# Side-chain substitutions in a minibinder against a bacterial thioesterase family protein

An exposed β-strand edge offers backbone hydrogen bonds that say little about which side chains a partner should carry. The site on this bacterial thioesterase family protein combines such an edge with a hydrophobic helical surface and a loop bearing opposite charges, and a 73-residue minibinder must accommodate them together. All structures and effects on binding described here come from computation rather than experiment.

Target sequence: MKPPAVPLEAIRALPAIFRQTIPETYQDENGHMNMRWYLALFDDAGYPLSASFGLTGEFHTQHDSGGYDLEHHLHYLREVMVGDDVTIYARLLGRSAKRIHYMMFMVNEMRGALAATFECVNSFADMRTRRTAPYPSEIAARIDALLAVHQVLDWTAPVSGIMSA

Starting binder sequence: MKVEVYRNGNELHIFDPKSRKKMVITFSEDMAEEMSFPDFDTDTEEDENSLKMFLLNYFGSPGNFRFRFINDH

Modelled complex:
């Protein structure tokens, strides 16, 4: 099932949280970026995303906290080649007391195409108990500020329809 | 490591009962034609090894493991 088409200009208006030129070591035997590196790049992009609303490594160290990715939906749309420039953009979709739902978009800037999407549900956790926990109020407020911007966008993110915070 | 894997059309559903992590992978028709990895109907040693490496990266589990397909249909 293909996601609905989203104009690249709409995606590019979202926060650009991660950028990389694809190195030769990511190449598979067919000359394309191996599928595991798509996931690795989305995973790497998770850190600057979390930091953008205050969940930095320092915050987690000071508060003995962490995060758990609970669900992923990875949609491979187009191949990416060595030397291509990719940018990952992020849109927050919703949150609950303990969880955040977001989508990342991998855009191949060299080819002008959406290469993949990554939909994620992540939970905040108290690492002392190893259990999920509500976001601290200052973090929740930062997430809500970003959500207020993203939720009024005039286009629908191409979500799976089976994931929620 | 024992991971539950099943295919539903163009979707590959993967669930680890220990960690409770869930992953769904969807390939567009264009990508499916150019990649052998997502097509379990042409199960080859090369495709199986690629899936193992993908799952090793995703779950972080060392060593070799075999997949068990679970029919939901």
């Amino acid at each position: 099932m293909k996601p609905p088409a989203v104009p690249l200009e709409a995606i590019r208006a979202l926060p650009a949280i991660f950028r990389q030129t694809i190195p030769e070591t990511y190449q598979d035997e067919n000359g394309h970026m191996n599928m595991r590196w798509y996931l690795a790049l989305f995973d790497d992009a998770g850190y600057p995303l979390s930091a953008s609303f205050g969940l930095t490594g320092e915050f987690h160290t000071q508060h003995d906290s962490g995060g758990y990715d609970l669900e992923h939906h990875l949609h491979y749309l187009r191949e990416v080649m060595v030397g291509d420039d990719v940018t990952i953009y992020a849109r927050l979709l919703g949150r609950s007391a303990k969880r955040i739902h977001y989508m990342m978009f991998m855009v191949n800037e060299m080819r002008g195409a959406l290469a993949a999407t990554f939909e994620c549900v992540n939970s905040f956790a108290d690492m002392r108990t190893r259990r999920t926990a509500p976001y601290p109020s200052e973090i929740a407020a930062r997430i809500d500020a970003l959500l207020a911007v993203h939720q009024v966008l005039d286009w629908t993110a191409p979500v799976s329809g089976i994931m929620s915070a | 490591m024992k991971v539950e894997v099943y295919r539903n059309g163009n979707e590959l559903h993967i669930f680890d009962p220990k960690s409770r992590k869930k992953m769904v992978i969807t390939f567009s028709e264009d990508m499916a034609e150019e990649m052998s990895f997502p097509d379990f109907d042409t199960d080859t040693e090369e495709d199986e090894n690629s899936l193992k490496m993908f799952l090793l990266n995703y779950f972080g589990s060392p060593g070799n493991f075999r997949f068990r397909f679970i029919n939901d249909h």

Initially, the binder's third strand pairs with the target strand from Leu70 to Tyr76. Its first helix meets the following target loop, and its second helix faces target Met35 and Leu39. Each step makes substitutions in the binder and is compared with the baseline, the best design so far.

## 1. p.Met31Ile and p.Phe54Ile

Binder Met31, in the first helix, rests against target Tyr38 and Tyr76–Glu79, while Phe54, in the second, contacts target Met35. The pair is predicted to be deleterious and is dropped. No reliable pose emerges. β-Branched isoleucine may fit poorly at position 31, but the two effects cannot be separated.

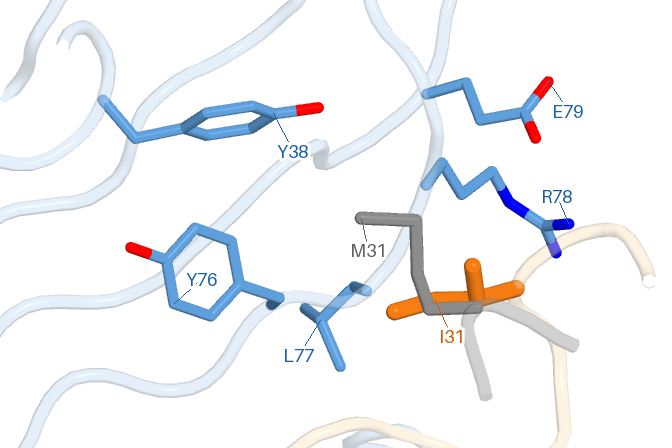
Close-up of p.Met31Ile with target Tyr38 and Tyr76–Glu79, with old side chains gray, new ones orange and target residues blue, as in all close-ups. Only one of the repeated predictions is pictured each time, with dashes for its possible hydrogen bonds; the text goes by what most predictions agree on, which may be fewer bonds.

## 2. p.Lys22Glu and p.Glu46Ile

Binder Lys22 pairs through its backbone with target Leu70 and His72 and lies against Glu71; binder Glu46, in the second helix, has no stable contact. The result is computed to be unfavorable, so the baseline stands. The pose is again uncertain, though a new carboxylate beside target Glu71 would plausibly be repelled.

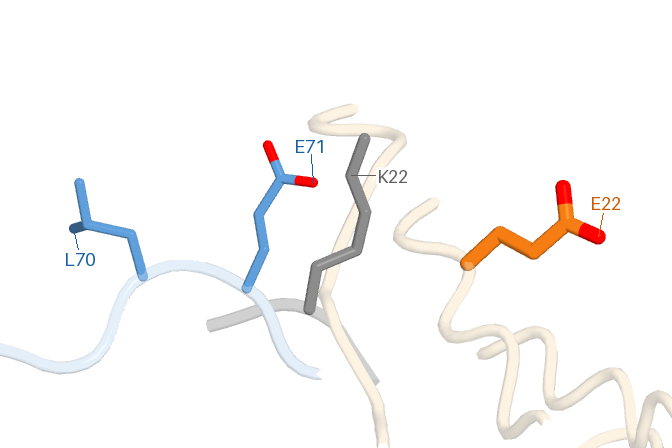
Close-up of p.Lys22Glu, overlaid on the earlier pose, with target Leu70 and Glu71.

## 3. p.Met31Phe and p.Phe37Ile

Binder Met31 occupies the patch around target Tyr38 and Tyr76, and loop residue Phe37 touches target Met35. These substitutions are predicted to be beneficial and enter the baseline. Phe31 keeps the methionine's contacts and also reaches target Met35, which Ile37 still touches. Binder Glu34 gains a salt bridge to target Arg78 and a hydrogen bond to the Glu79 backbone. An aromatic ring probably fills this tyrosine-lined patch better, although position 37 may contribute.

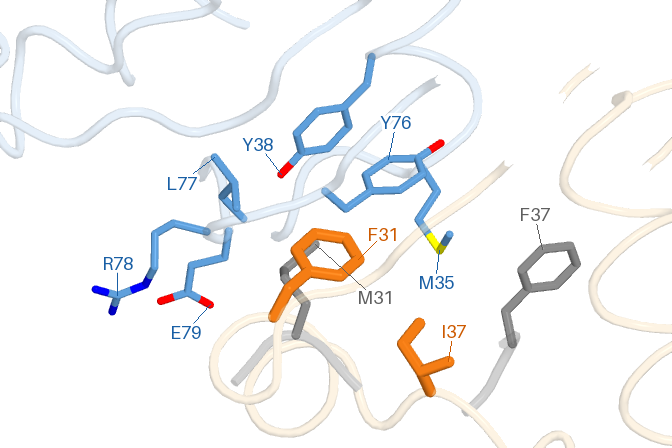
Close-up of p.Met31Phe and p.Phe37Ile with target Met35, Tyr38 and Tyr76–Glu79.

## 4. p.Met23Ser and p.Glu34Gln

Binder Met23, on the pairing strand, contacts target Leu39 and His72. Binder Glu34 bridges to target Arg78 but sits near the like-charged Glu79. The combination is computed to be favorable and is carried forward. Ser23 only grazes target His72. Gln34 retains the hydrogen bond to the target Glu79 backbone, and binder Asp30 takes over the salt bridge. Relief of charge repulsion may explain the gain.

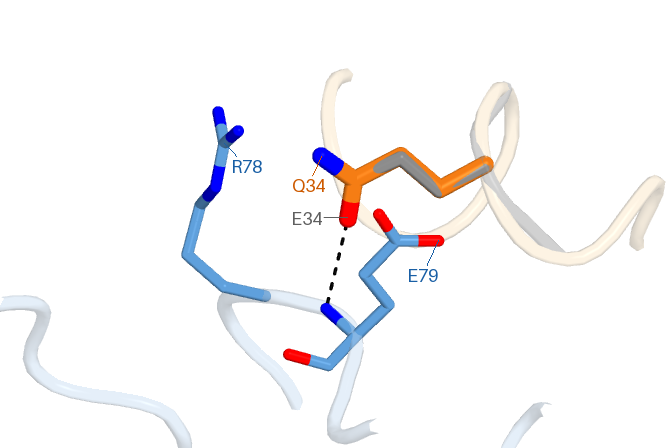
Close-up of p.Glu34Gln with target Arg78 and Glu79.

## 5. p.Asp30Glu and p.Phe54Ile

Binder Asp30, in the first helix, pairs with target Arg78, and Phe54 leans on target Met35. Predicted to be beneficial, this variant becomes the baseline. Glu30 preserves the salt bridge, while Ile54 and Ile37 have little contact with target Met35. Binder Asn57 now packs there and forms a backbone hydrogen bond with target Arg36. The smaller residue at 54 may let the second helix settle differently, or the longer acid may bridge more comfortably. Evidently Ile54, also present in step 1, is tolerated in this setting.

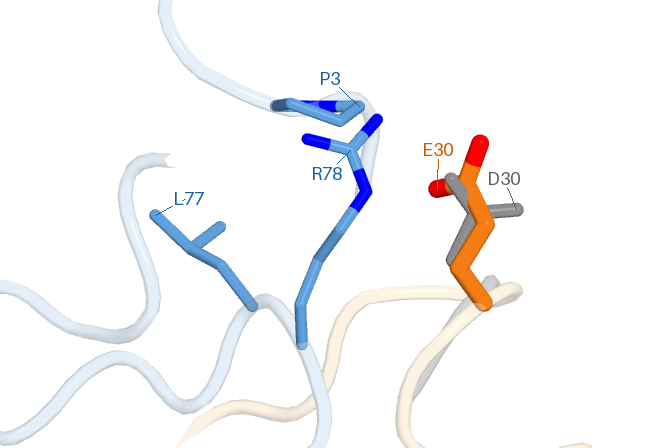
Close-up of p.Asp30Glu with target Pro3, Leu77 and Arg78.

## 6. p.Ser36Asn and p.Pro62Asp

Binder Ser36 and Pro62 lie in loops without persistent target contacts. The effect is predicted to be neutral, and the baseline is kept. Asn36 stays clear of the target and Asp62 merely brushes target Arg36, probably too loosely for their opposite charges to matter.

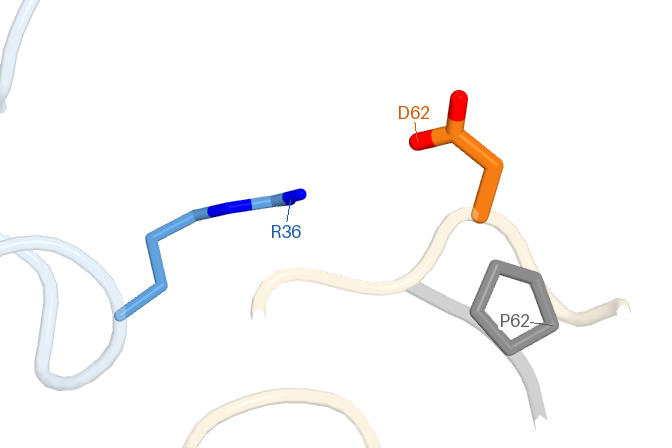
Close-up of p.Pro62Asp with target Arg36, the old binder overlaid on the new pose.

## 7. p.Phe27Val and p.Gln34His

Binder Phe27, ending the pairing strand, spans target Met35 and Tyr76, while Gln34 bonds to the target Glu79 backbone. This pair is computed to be strongly unfavorable and is discarded. Val27 reaches only target Tyr76, and His34 makes no lasting contact. Both the lost hydrophobic packing and the lost hydrogen bond could be responsible.

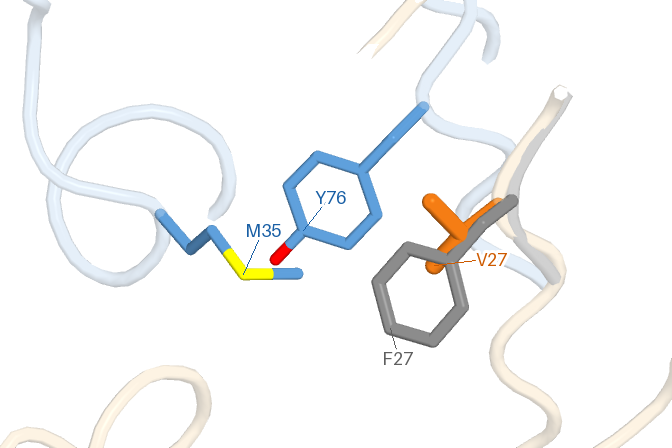
Close-up of p.Phe27Val with target Met35 and Tyr76.

## 8. p.Glu30Asp and p.Tyr58Trp

Binder Glu30 bridges to target Arg78, and Tyr58, in the second helix, sits on target Leu39 and Leu74. The substitutions are predicted to be highly deleterious and are not retained. Asp30 keeps the bridge and Trp58 extends to target Tyr76, but binder Asn57 loses its backbone bond to target Arg36. The bulky indole may displace the helix; the shorter acid could also contribute.

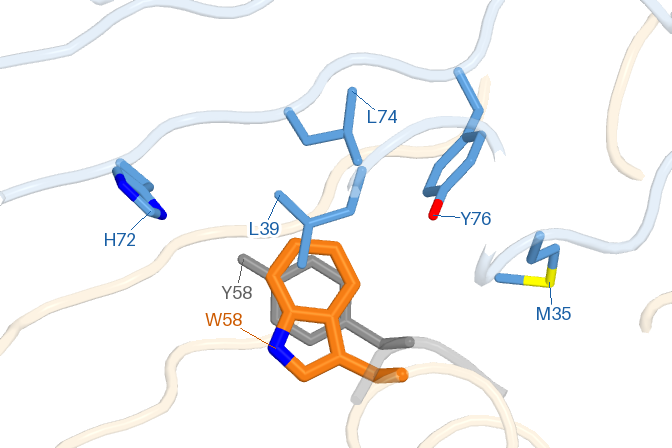
Close-up of p.Tyr58Trp with target Met35, Leu39, His72, Leu74 and Tyr76.

## 9. p.Ile37Val and p.Gly60Tyr

Binder loop residues Ile37 and Gly60 lightly touch target Met35 and Arg36, respectively. The baseline stays, as the variant is computed to be unfavorable. Val37 withdraws from the target, while Tyr60 packs against target Arg36. Losing glycine's backbone freedom may cost more than this contact returns.

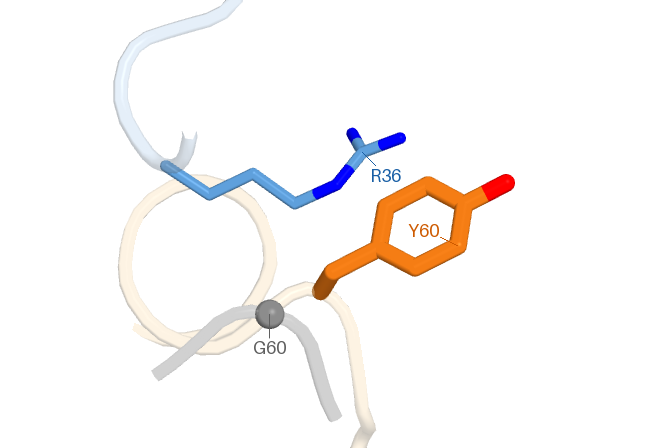
Close-up of p.Gly60Tyr with target Arg36.

## 10. p.Ser23Thr and p.Ile54Val

Binder Ser23 grazes target His72, and Ile54 grazes target Met35. Together these conservative substitutions are predicted to be deleterious and are set aside. Thr23 packs more fully on target His72, and Val54 remains marginal. The contacts do not explain the decline.

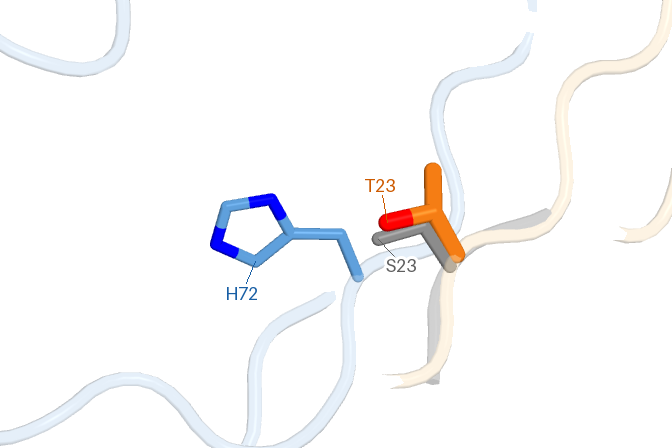
Close-up of p.Ser23Thr with target His72.

## 11. p.Ser28Phe and p.Tyr58Leu

Binder Ser28, just beyond the pairing strand, hydrogen-bonds to the backbone of target Tyr76 and Leu77; Tyr58 covers target Leu39 and Leu74. A large unfavorable effect is computed, leaving the baseline unchanged. Phe28 spreads over target Met1–Pro4 and His75 but loses the bond to Leu77. Leu58 abandons the target leucines for Met35 and Tyr76. Crowding at position 28 and uncovering those leucines are both plausible causes.

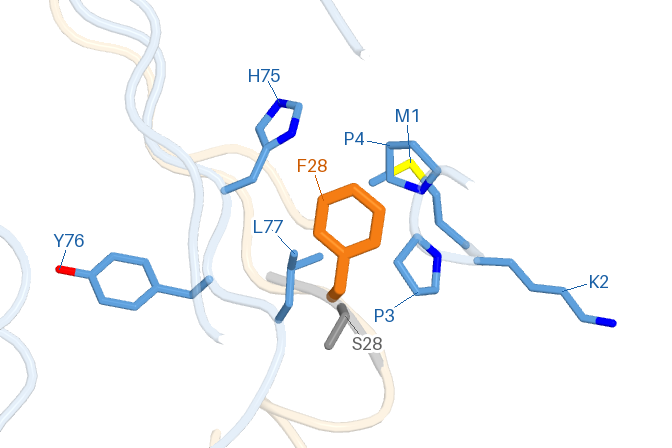
Close-up of p.Ser28Phe with target Met1–Pro4 and His75–Leu77.

## 12. p.Asn10Tyr and p.Gly60Gln

Binder loop residues Asn10 and Gly60 make faint contact with target Met1 and Arg36, respectively. The pair is predicted to be deleterious and is dropped. Tyr10 finds no stable partner. Gln60 bonds to the target Arg36 backbone, but binder Asn57 loses its own bond there. As in step 9, the loop may prefer glycine.

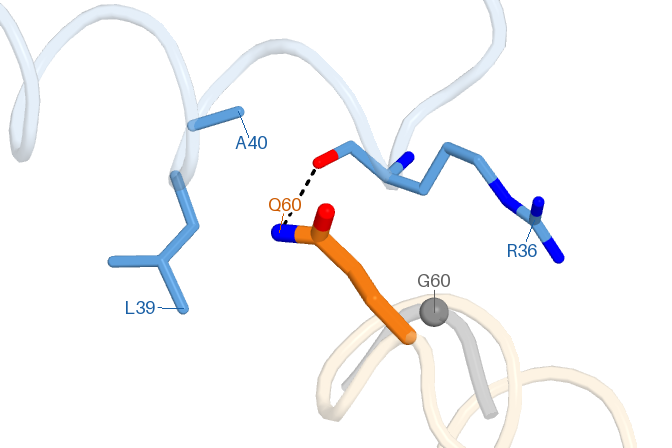
Close-up of p.Gly60Gln with target Arg36, Leu39 and Ala40.

## 13. p.Lys21Arg and p.Ser28Ala

Binder Lys21, on the pairing strand, lies against target His72, and Ser28 bonds to target Tyr76 and Leu77. The computed effect is essentially neutral, so the baseline remains. Arg21 adds a hydrogen bond to the target Asp69 backbone. Ala28 loses the bond to target Leu77 but keeps the pairing with Tyr76. Small size may matter more than the hydroxyl, unless the two substitutions offset each other.

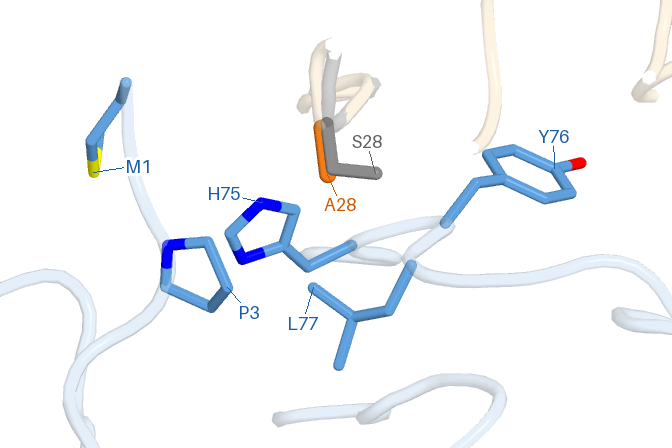
Close-up of p.Ser28Ala with target Met1, Pro3 and His75–Leu77.

## 14. p.Phe27Tyr and p.Ser28Tyr

Binder Phe27 contacts target Met35 and Tyr76, with Ser28 alongside at target Leu77. This variant is predicted to be markedly deleterious and is discarded. Tyr27 loses target Met35, perhaps because its hydroxyl suits the nonpolar surroundings poorly. Tyr28 reaches target Met1–Pro4 and hydrogen-bonds to His75. As in step 11, extra contacts from a large ring here do not yield a better design.

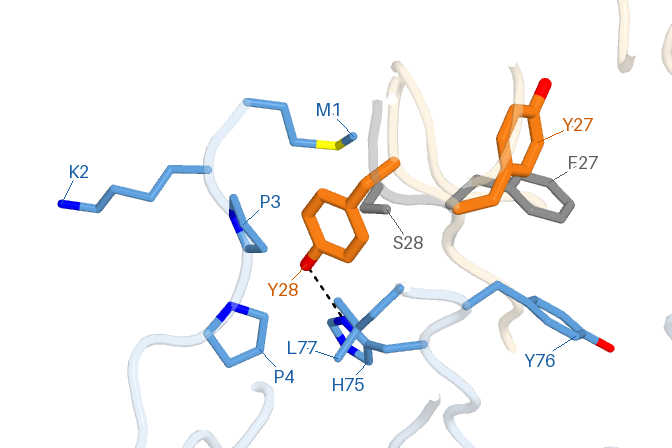
Close-up of p.Ser28Tyr and p.Phe27Tyr with target Met1–Pro4 and His75–Leu77.

## 15. p.Phe27Leu and p.Tyr58Phe

Binder Phe27 links target Met35 and Tyr76, while Tyr58 rests on target Leu39 and Leu74. The substitutions are computed to be unfavorable and are not adopted. Phe58 retains both leucine contacts, but Leu27, like valine and tyrosine, misses target Met35. That recurring loss is a likely cause, though the missing hydroxyl at 58 may also matter.

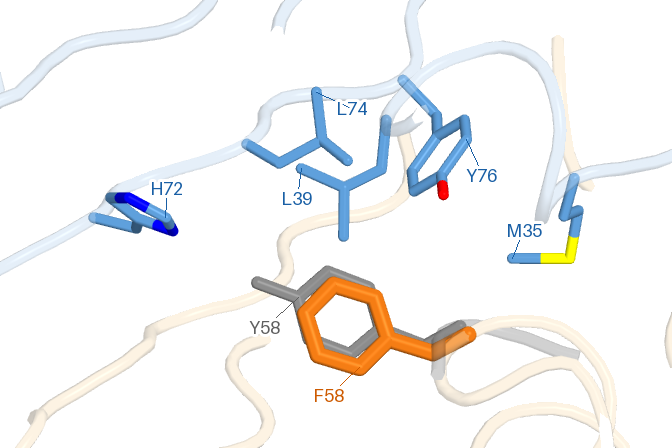
Close-up of p.Tyr58Phe with target Met35, Leu39, His72, Leu74 and Tyr76.

## 16. p.Val24Ser and p.Tyr58Ile

Binder Val24 pairs with target His72 and Leu74 and packs on His73; Tyr58 covers target Leu39 and Leu74. The prediction is a deleterious effect, and the baseline holds. Ser24 keeps the backbone bonds but loses the packing. Ile58 shifts to target Met35 and Tyr76, and binder Asn57 loses its contacts with target Met35 and Arg36. A weaker strand-forming residue and a poorly seated helix could both contribute.

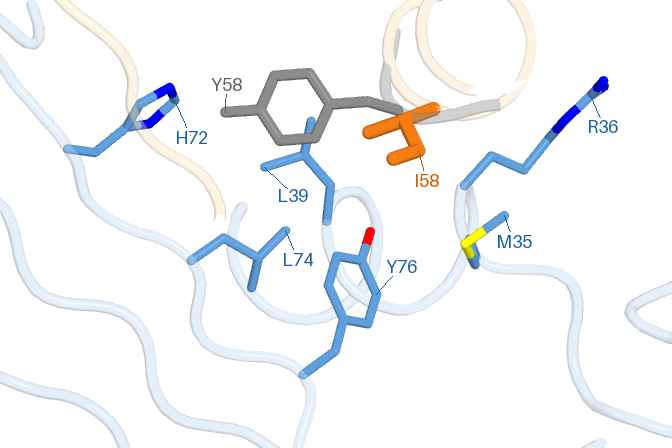
Close-up of p.Tyr58Ile with target Met35, Arg36, Leu39, His72, Leu74 and Tyr76.

## 17. p.Glu30Trp and p.Phe31Leu

Binder Glu30 pairs with target Arg78, and Phe31 fills the patch around target Met35, Tyr38 and Tyr76. The pair is computed to be strongly unfavorable and is dropped. No dependable pose is obtained, but removing both the acid and the phenyl ring probably leaves the first helix poorly anchored.

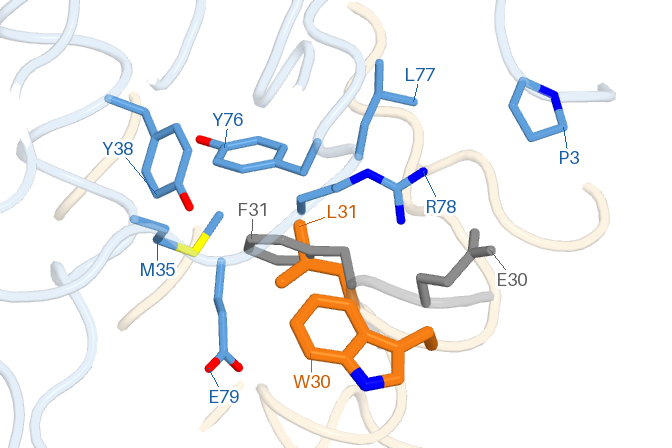
Close-up of p.Phe31Leu and p.Glu30Trp with target Pro3, Met35, Tyr38 and Tyr76–Glu79.

## The resulting design and what the predictions favor

The best design is the baseline from step 5, carrying p.Met23Ser, p.Asp30Glu, p.Met31Phe, p.Glu34Gln, p.Phe37Ile and p.Phe54Ile. It is predicted to be far more favorable than the start, with a confidently modelled interface.

Final binder sequence: MKVEVYRNGNELHIFDPKSRKKSVITFSEEFAEQMSIPDFDTDTEEDENSLKMILLNYFGSPGNFRFRFINDH

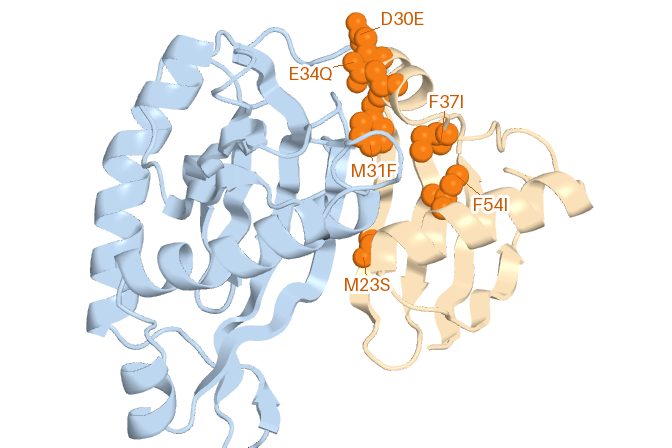
The final complex, with the target pale blue, the binder pale orange and side chains differing from the start as orange spheres.

Because substitutions come in pairs, individual preferences remain inferences. The predictions favor backbone pairing of binder residues 22, 24, 26 and 28 with the target strand from Leu70 to Tyr76, with valine at 24 against target His73 and a small residue at 28. Binder Phe27 and Phe31 cover the surface around target Met35 and Tyr76, while binder Tyr58 covers target Leu39 and Leu74 and leaves Asn57 bonded to target Arg36. At the charged target loop, the favored arrangement is an acid at binder position 30 facing Arg78 and a neutral amide at 34 beside Glu79.

The predictions argue against placing binder acids beside target Glu71 or Glu79, putting large rings at binder position 28, replacing binder Gly60, or exchanging the aromatics at binder positions 27, 31 and 58 for branched aliphatic residues or, at 58, tryptophan.